User: What surface of the target does the binder cover?

Reply: The target is a response regulatory domain-containing protein from an Acidobacteriota bacterium. The starting nanobody lays its CDR3 along a strand and neighbouring loop and helices, with CDR1 and CDR2 alongside. All structures and binding changes here are computed, not measured.

User: Here are the sequences, numbered sequentially rather than by an antibody scheme.

Target: MQWLGPDIVAKYESSRWPVLLSVCPNLDRMQSREHALLAAGYVVASASTLTAAKEMSQLCQFDIVLLDHECASDDGAKSIQQHHVSVLLESGTTERQLLSHLSQLLQVASASAAVH

Starting binder: QVQLVESGGGSVQAGGSLRLSCAASGKILRNYPMGWFRQAPGKEREGVAALVRFSGITYYADSVKGRFTVSLDNAKNTVYLQMNSLKPEDTALYYCAALRIVLSPEGLSLVPEYWGQGTQVTVSA

Predicted starting complex, target first:
């Protein structure tokens, strides 16, 4: 439990649960989203800039990157998207909706995704 | 840079089979869900099949379920669409697409971000 610094001490096995990077320029939304994700049992780190997100992704492996709508069209976001499994969070997505659909994305049997 | 190149289209009689291929550049198959779309003359482009490698989720349009199978080969960085029991109404220009995962108030969607050039499939009676 002391191999990562800071140690990730979760109730879930870290090798079996996704480690999330949440990128959000709005600090209040970032903090609220992080709190919701932590309360749901995810291992999550947050960055308020794409530069910080890129640096963090070079130091740690993240399974999924959550991109806030305010940063998703930036050229830095394209680099993240091409090197990671990423999810764009559109404006108006609530934390409840995020948690619900994130569990769908991470579960094989019950996804309700639409193809356009 | 993302590049998607379809191949394997052609003409076939009803009841026949074709396999479409989509060669992808870089790590596209690892990081993007992949989809097949088609556009028949005078119709809107429609989703045919999609594959999310990360979770193993597949999607098929009702009109192709049981006849079409989407798959991938990581070693060749290629996505396939196996089309069996072809019907004249399957005649269309078929596109490969790399999909963006989008979460919105409406739910989870797979939204095409990068397109191939398309490959023609013609099914004669």
């Amino acid at each position: 439990m002391q191999w990562l610094g800071p140690d990730i001490v979760a109730k879930y096995e870290s090798s079996r649960w996704p480690v999330l990077l949440s990128v959000c320029p709005n600090l209040d939304r970032m903090q609220s989203r992080e709190h919701a994700l932590l309360a749901a049992g995810y291992v999550v780190a947050s960055a308020s800039t794409l530069t910080a997100a890129k640096e963090m992704s070079q130091l740690c492996q993240f399974d999924i990157v959550l991109l806030d709508h305010e940063c998703a069209s930036d050229d830095g976001a394209k680099s993240i998207q091409q090197h990671h499994v990423s999810v764009l969070l559109e404006s108006g997505t609530t934390e409840r909706q995020l948690l619900s659909h994130l569990s769908q994305l991470l579960q094989v049997a019950s996804a309700s995704a639409a193809v356009h | 840079q993302v590049q998607l190149v379809e191949s394997g289209g052609g003409s076939v009689q009803a009841g026949g089979s074709l396999r479409l291929s989509c060669a992808a550049s870089g790590k596209i198959l690892r990081n993007y869900p992949m989809g097949w779309f088609r556009q028949a003359p005078g119709k809107e482009r429609e989703g045919v099949a999609a594959l999310v490698r990360f979770s193993g989720i597949t999607y098929y349009a009702d009109s192709v379920k049981g006849r079409f199978t989407v798959s991938l080969d990581n070693a060749k960085n290629t996505v396939y669409l196996q089309m069996n029991s072809l019907k004249p109404e399957d005649t269309a220009l078929y596109y490969c697409a790399a999909l963006r995962i989008v979460l919105s108030p409406e739910g989870l969607s797979l939204v095409p971000e990068y397109w191939g050039q398309g490959t023609q499939v013609t099914v004669s009676a």

Is it correct that the Val102Arg, Glu113Thr variant outperforms this baseline?

Reply: No, it is predicted to underperform. In CDR3, Arg102 keeps valine's packing against target Leu88 and Glu90 and adds a salt bridge to Glu90. Thr113 gives up a faint contact with target Gln81, which binder Tyr32 also leaves. Neither change can be blamed individually.

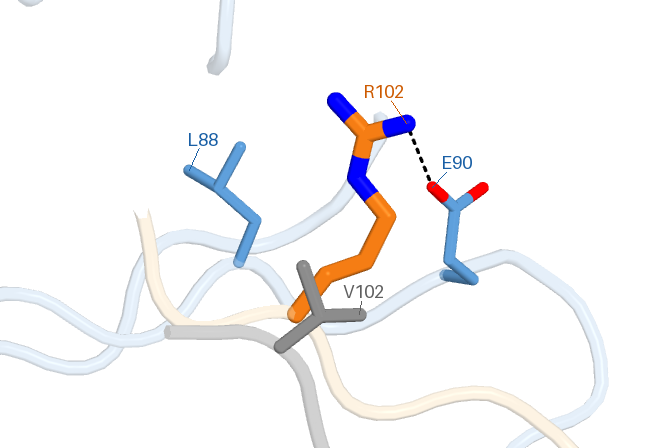
Val102Arg beside target Leu88 and Glu90, with the old side chain gray, the new orange and target residues blue. Only one of the repeated predictions is pictured each time, with dashes for its possible hydrogen bonds; some don't hold up in repeat predictions, and the text doesn't count them.

User: Does Ile101Val strengthen the binder's hold?

Reply: No, predicted binding weakens. Both versions of this CDR3 residue pack against target Val87 and pair backbones with Leu88, so the contacts don't explain it. Valine, one carbon smaller, may fill the hydrophobic space less well.

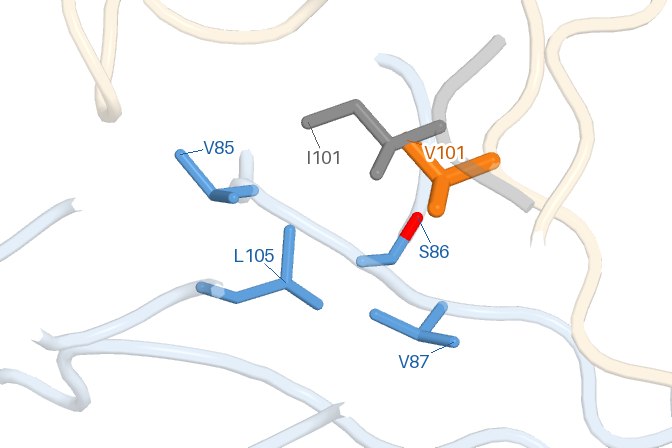
Ile101Val with target Val85, Ser86, Val87 and Leu105.

User: Would Leu108Val make the binder better?

Reply: Probably, yes, and it becomes the baseline. This CDR3 position moves from target Ala113 to His101 on the helix. Binder Ser104 gains a backbone hydrogen bond to that histidine, and binder Ile57 meets target Leu105. The shorter side chain may let the loop settle closer.

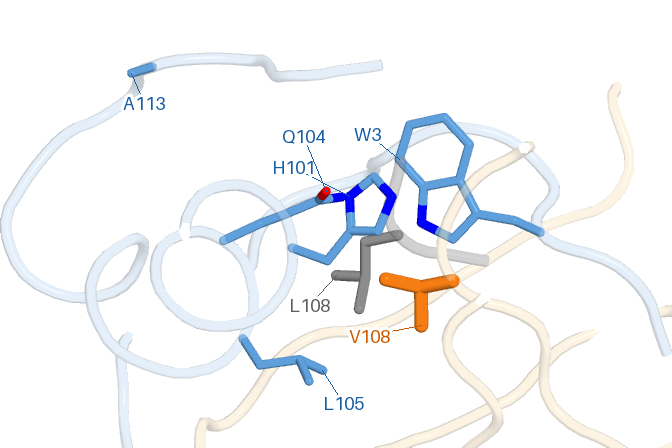
Leu108Val with target Trp3, His101, Gln104, Leu105 and Ala113.

User: Is binding preserved, improved or reduced following Tyr59Val, Ile101Thr, Gly107Leu and Tyr114His?

Reply: Greatly reduced, in the prediction, with no reliable placement of the binder. Previously, Ile101 packed against target Val87 and Leu105, Tyr114 hydrogen-bonded to Gln82, Gly107 grazed His101, and Tyr59 had no stable partner. Polar threonine may suit that hydrophobic patch poorly, but any of these changes could contribute.

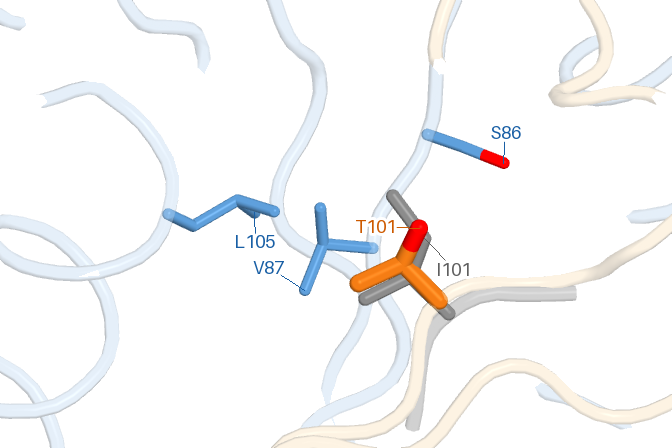
Ile101Thr with target Ser86, Val87 and Leu105.

User: Is the combination of Ile28Thr, Val52Ile, Ile57Ser and Arg100Val neutral?

Reply: No, it's predicted to be beneficial and is carried forward. The pose shifts, engaging the target's N-terminal loop. In CDR2, Ile52 newly packs against target Ala10, while Ser57 trades isoleucine's Leu105 contact for hydrogen bonds to the backbone of Val9 and Ala10. Binder Ser55 and Tyr59 also reach this loop. Thr28 in CDR1 gains target Gln82, and Val100 in CDR3 retains Leu88. The credit belongs to the set.

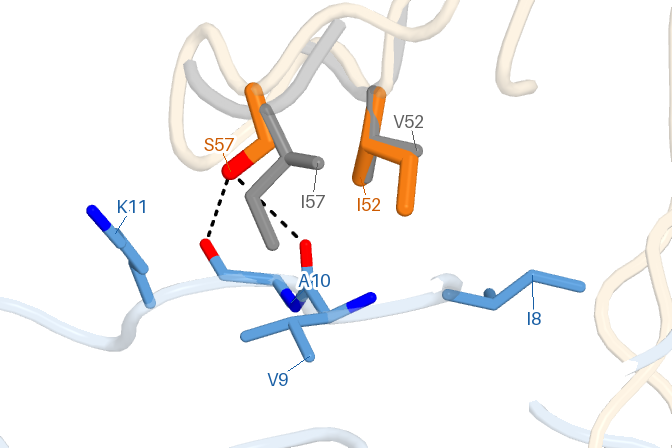
Ile57Ser and Val52Ile near target Ile8, Val9, Ala10 and Lys11, with the old binder laid onto the new pose.

User: With Phe54Ile, is binding tightened or loosened?

Reply: Loosened, by the look of the model. Phe54 in CDR2 spans target Ala10, Tyr12 and Val85, whereas isoleucine misses Ala10. The broad ring probably covers this hydrophobic surface better.

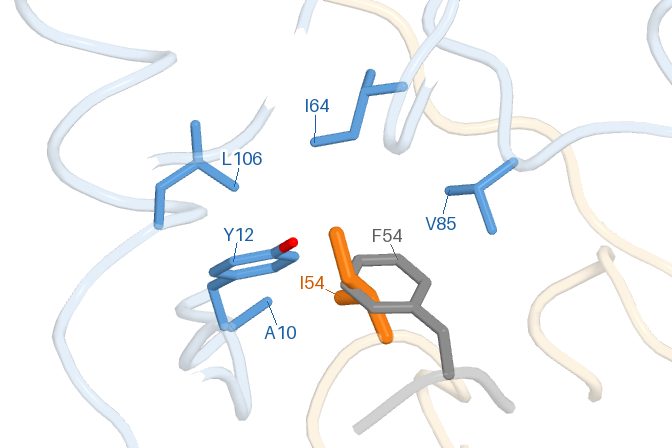
Phe54Ile with target Ala10, Tyr12, Ile64, Val85 and Leu106.

User: Is it fair to say that Ile101Val with Val102Arg beats the baseline?

Reply: No, it falls far short in the prediction. Val101 keeps isoleucine's contacts with target Val87, Leu88 and Leu105. Arg102 adds Leu88 packing and a salt bridge to Glu90, where valine only packed. Those contacts don't account for the drop.

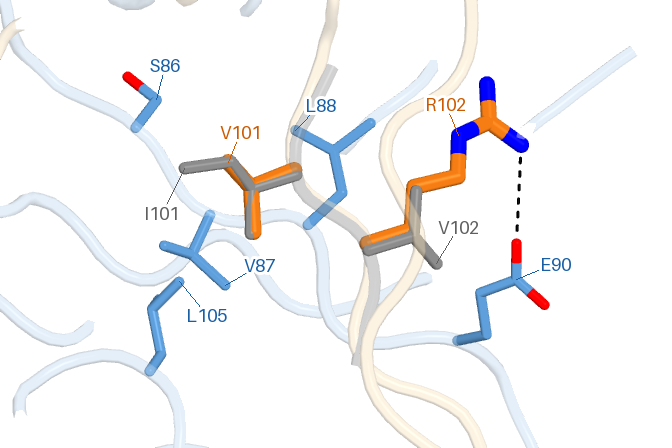
Ile101Val and Val102Arg with target Ser86, Val87, Leu88, Glu90 and Leu105.

User: Do Ile101Asn, Ser109Trp, Val111Gln and Tyr114Glu strengthen the hold?

Reply: No, modelled binding gets much weaker. Asn101 keeps the backbone pairing but loses target Leu105. Ser109 and Val111 packed against target Leu4 and Gln2 respectively, while their replacements only skim the surface, and other contacts with the N-terminal loop disappear. Glu114 turns a faint contact with target Lys78 into a salt bridge, which apparently cannot offset the lost packing.

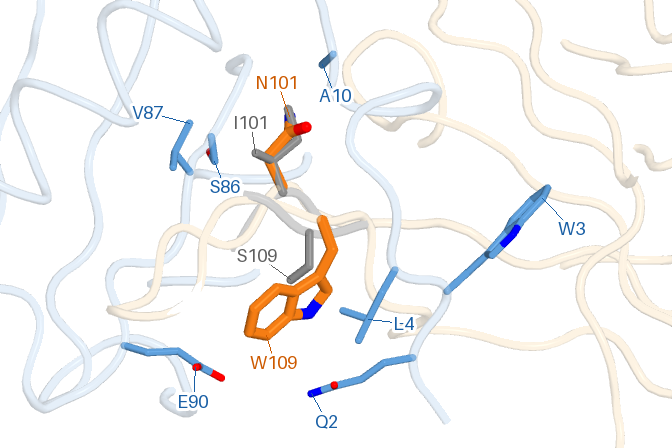
Ile101Asn and Ser109Trp with target Gln2, Trp3, Leu4, Ala10, Ser86, Val87 and Glu90.

User: Would Leu110Gln improve the binder?

Reply: Probably not; it looks far worse. Leu110 in CDR3 packs against target Trp3 and pairs backbones with it. Glutamine keeps neither interaction, and CDR2 loses contacts with target Ile8, Val9 and Ala10. A hydrophobic partner for the tryptophan seems to help anchor that whole loop.

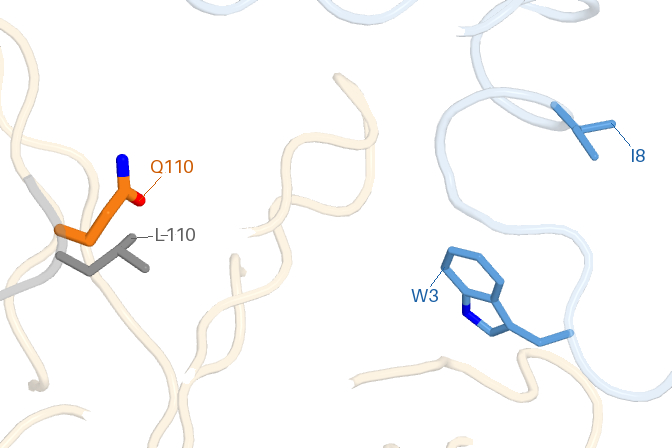
Leu110Gln with target Trp3 and Ile8.

User: Does Ser57Ala preserve, improve or reduce binding?

Reply: Predicted binding is preserved, and the baseline keeps serine. Alanine loses the hydrogen bonds to target Val9 and Ala10 and merely brushes Val9. Those bonds seem dispensable, perhaps because water can substitute for them.

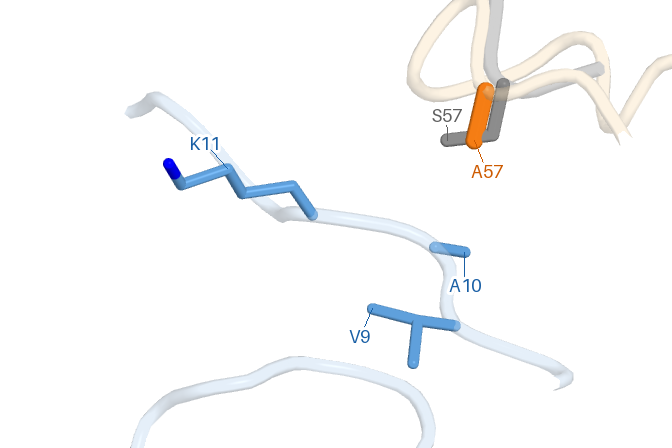
Ser57Ala with target Val9, Ala10 and Lys11.

User: Is reverting with Thr28Ile and Val100Arg neutral?

Reply: No, it's computed to be detrimental. Ile28 retains little of threonine's contact with target Gln82, while Arg100 keeps Leu88 and adds a hydrogen bond to Gln81. At least one of Thr28 and Val100 therefore seems useful.

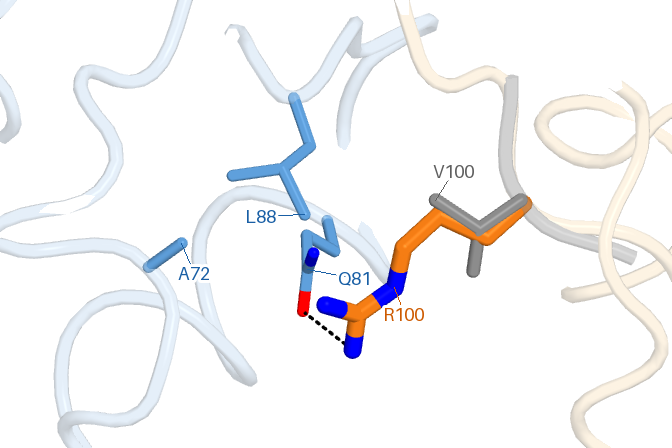
Val100Arg with target Ala72, Gln81 and Leu88.

User: Do Tyr32Asn, Ile52Ala, Ile101Leu and Pro105Glu tighten or loosen binding?

Reply: They appear to loosen it greatly, and the modelled arrangement is too uncertain to read new contacts. In the baseline, Tyr32 rests on target Gln81 and Gln82, Ile52 on Ala10, Ile101 on Val87 and Leu105, and Pro105 on Gly92 and Thr93. With so much packing altered together, no single cause stands out.

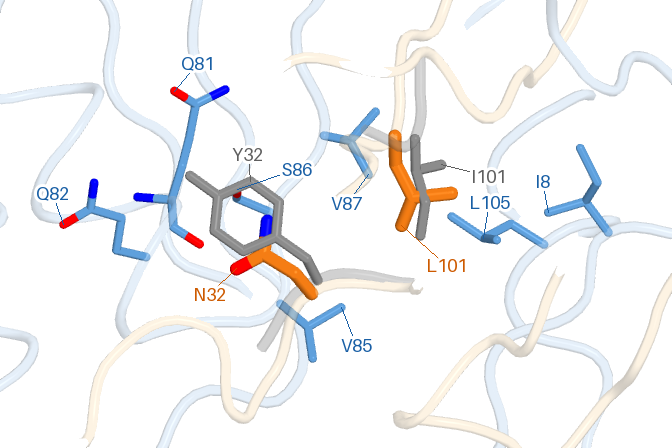
Ile101Leu and Tyr32Asn with target Ile8, Gln81, Gln82, Val85, Ser86, Val87 and Leu105.

User: Is it correct that Phe54Ile with Val102Arg outperforms the baseline?

Reply: No, it is predicted to underperform by a wide margin. Ile54 keeps target Tyr12 but exchanges Ala10 and Val85 for Ile64, Arg102 again bridges to Glu90, and binder Pro112 leaves target Met1. Phe54Ile alone costs less, suggesting that arginine adds a penalty, perhaps from confining a long, charged side chain.

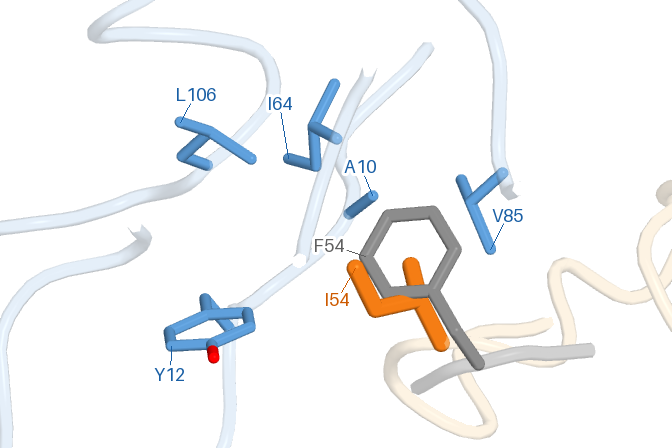
Phe54Ile with target Ala10, Tyr12, Ile64, Val85 and Leu106.

User: Does Val100Gln strengthen binding?

Reply: No, binding is expected to weaken. Valine packs against target Leu88, whereas glutamine only grazes it and its neighbours, and binder Ser57 loses its bond to target Val9. A compact hydrophobic side chain seems to fit best here.

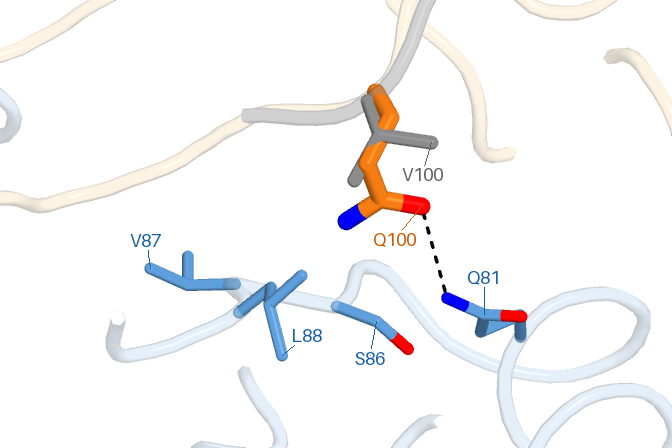
Val100Gln with target Gln81, Ser86, Val87 and Leu88.

User: Would Ser104Thr with Glu106Ser make a better binder?

Reply: Probably, yes, and this variant becomes the baseline. In CDR3, Thr104 keeps serine's contacts with target Glu90 and His101. Glu106 sat near Glu90, so neutral serine plausibly relieves repulsion, though neither change is tested alone. Binder Pro105 and Gly107 gain backbone hydrogen bonds to target Gln97 and His101 respectively, while some contact with target Ile8 and Val9 is lost.

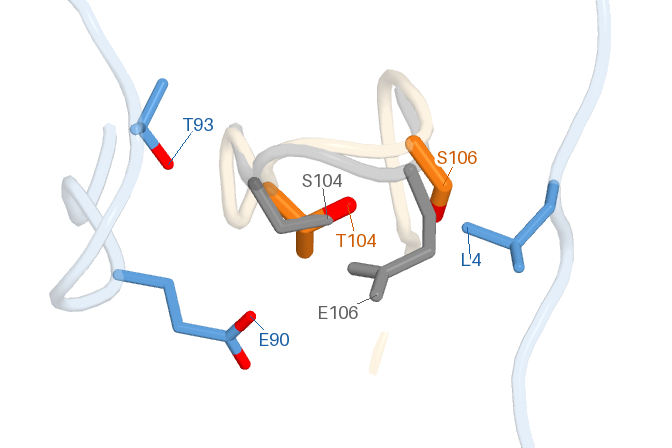
Ser104Thr and Glu106Ser with target Leu4, Glu90 and Thr93.

User: Is binding preserved, improved or reduced after Tyr32Ser, Ser55Asn, Val102Leu and Thr104His?

Reply: Sharply reduced, according to the prediction. Ser32 loses tyrosine's packing on target Gln81 and Gln82, and neighbouring binder Asn31 lets go of Gln82 and His83. Asn55 settles onto target Ala10, Leu102 adds Glu90, and His104 keeps threonine's contacts. The loosened CDR1 is a plausible cause, but isn't isolated.

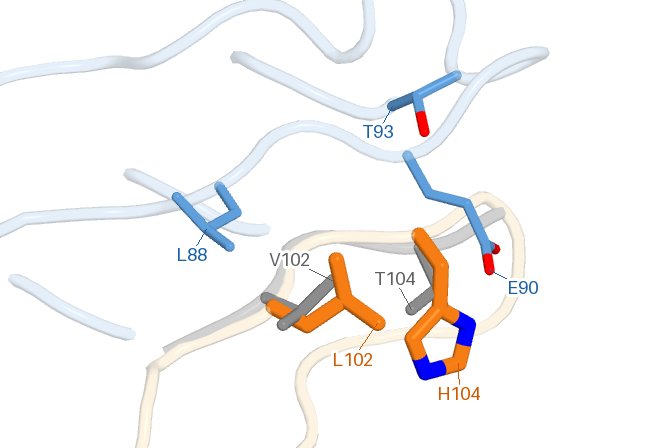
Thr104His and Val102Leu with target Leu88, Glu90 and Thr93.

User: Which design is best overall?

Reply: The one carrying Ile28Thr, Val52Ile, Ile57Ser, Arg100Val, Ser104Thr, Glu106Ser and Leu108Val. It is predicted to bind far better than the start, with a confidently modelled interface.

Final binder: QVQLVESGGGSVQAGGSLRLSCAASGKTLRNYPMGWFRQAPGKEREGVAALIRFSGSTYYADSVKGRFTVSLDNAKNTVYLQMNSLKPEDTALYYCAALVIVLTPSGVSLVPEYWGQGTQVTVSA

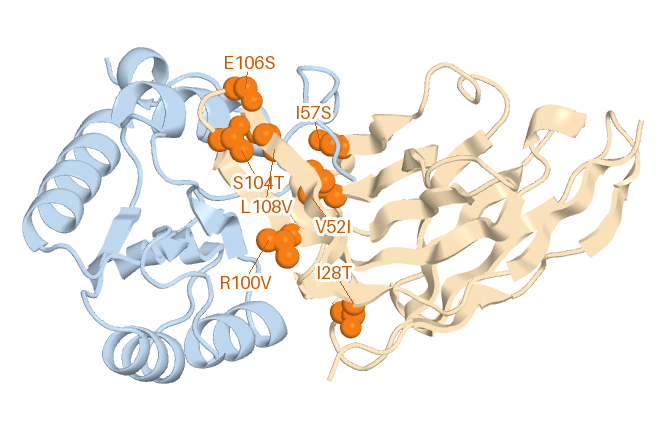
The whole final complex, with the target pale blue, the binder pale orange and side chains that differ from the start as orange spheres.

User: What does this target want from a binder?

Reply: The predictions favor a CDR3 whose Ile101 and Leu103 pair backbones with target Leu88 and Glu90 while packing between the strand and helix. They favor compact valines at binder positions 100, 102 and 108, hydrophobic Leu110 against target Trp3, and aromatic Phe54 over target Val85. Less directly, they support Tyr32 against target Gln81 and Gln82, and a neutral residue at binder position 106, near target Glu90. Binder position 57 accepts serine or alanine.

They argue against shrinking binder Ile101 or Phe54, putting glutamine at 100 or 110, and placing arginine at 102. In these models, an added salt bridge or hydrogen bond is a poor substitute for well-fitted hydrophobic packing.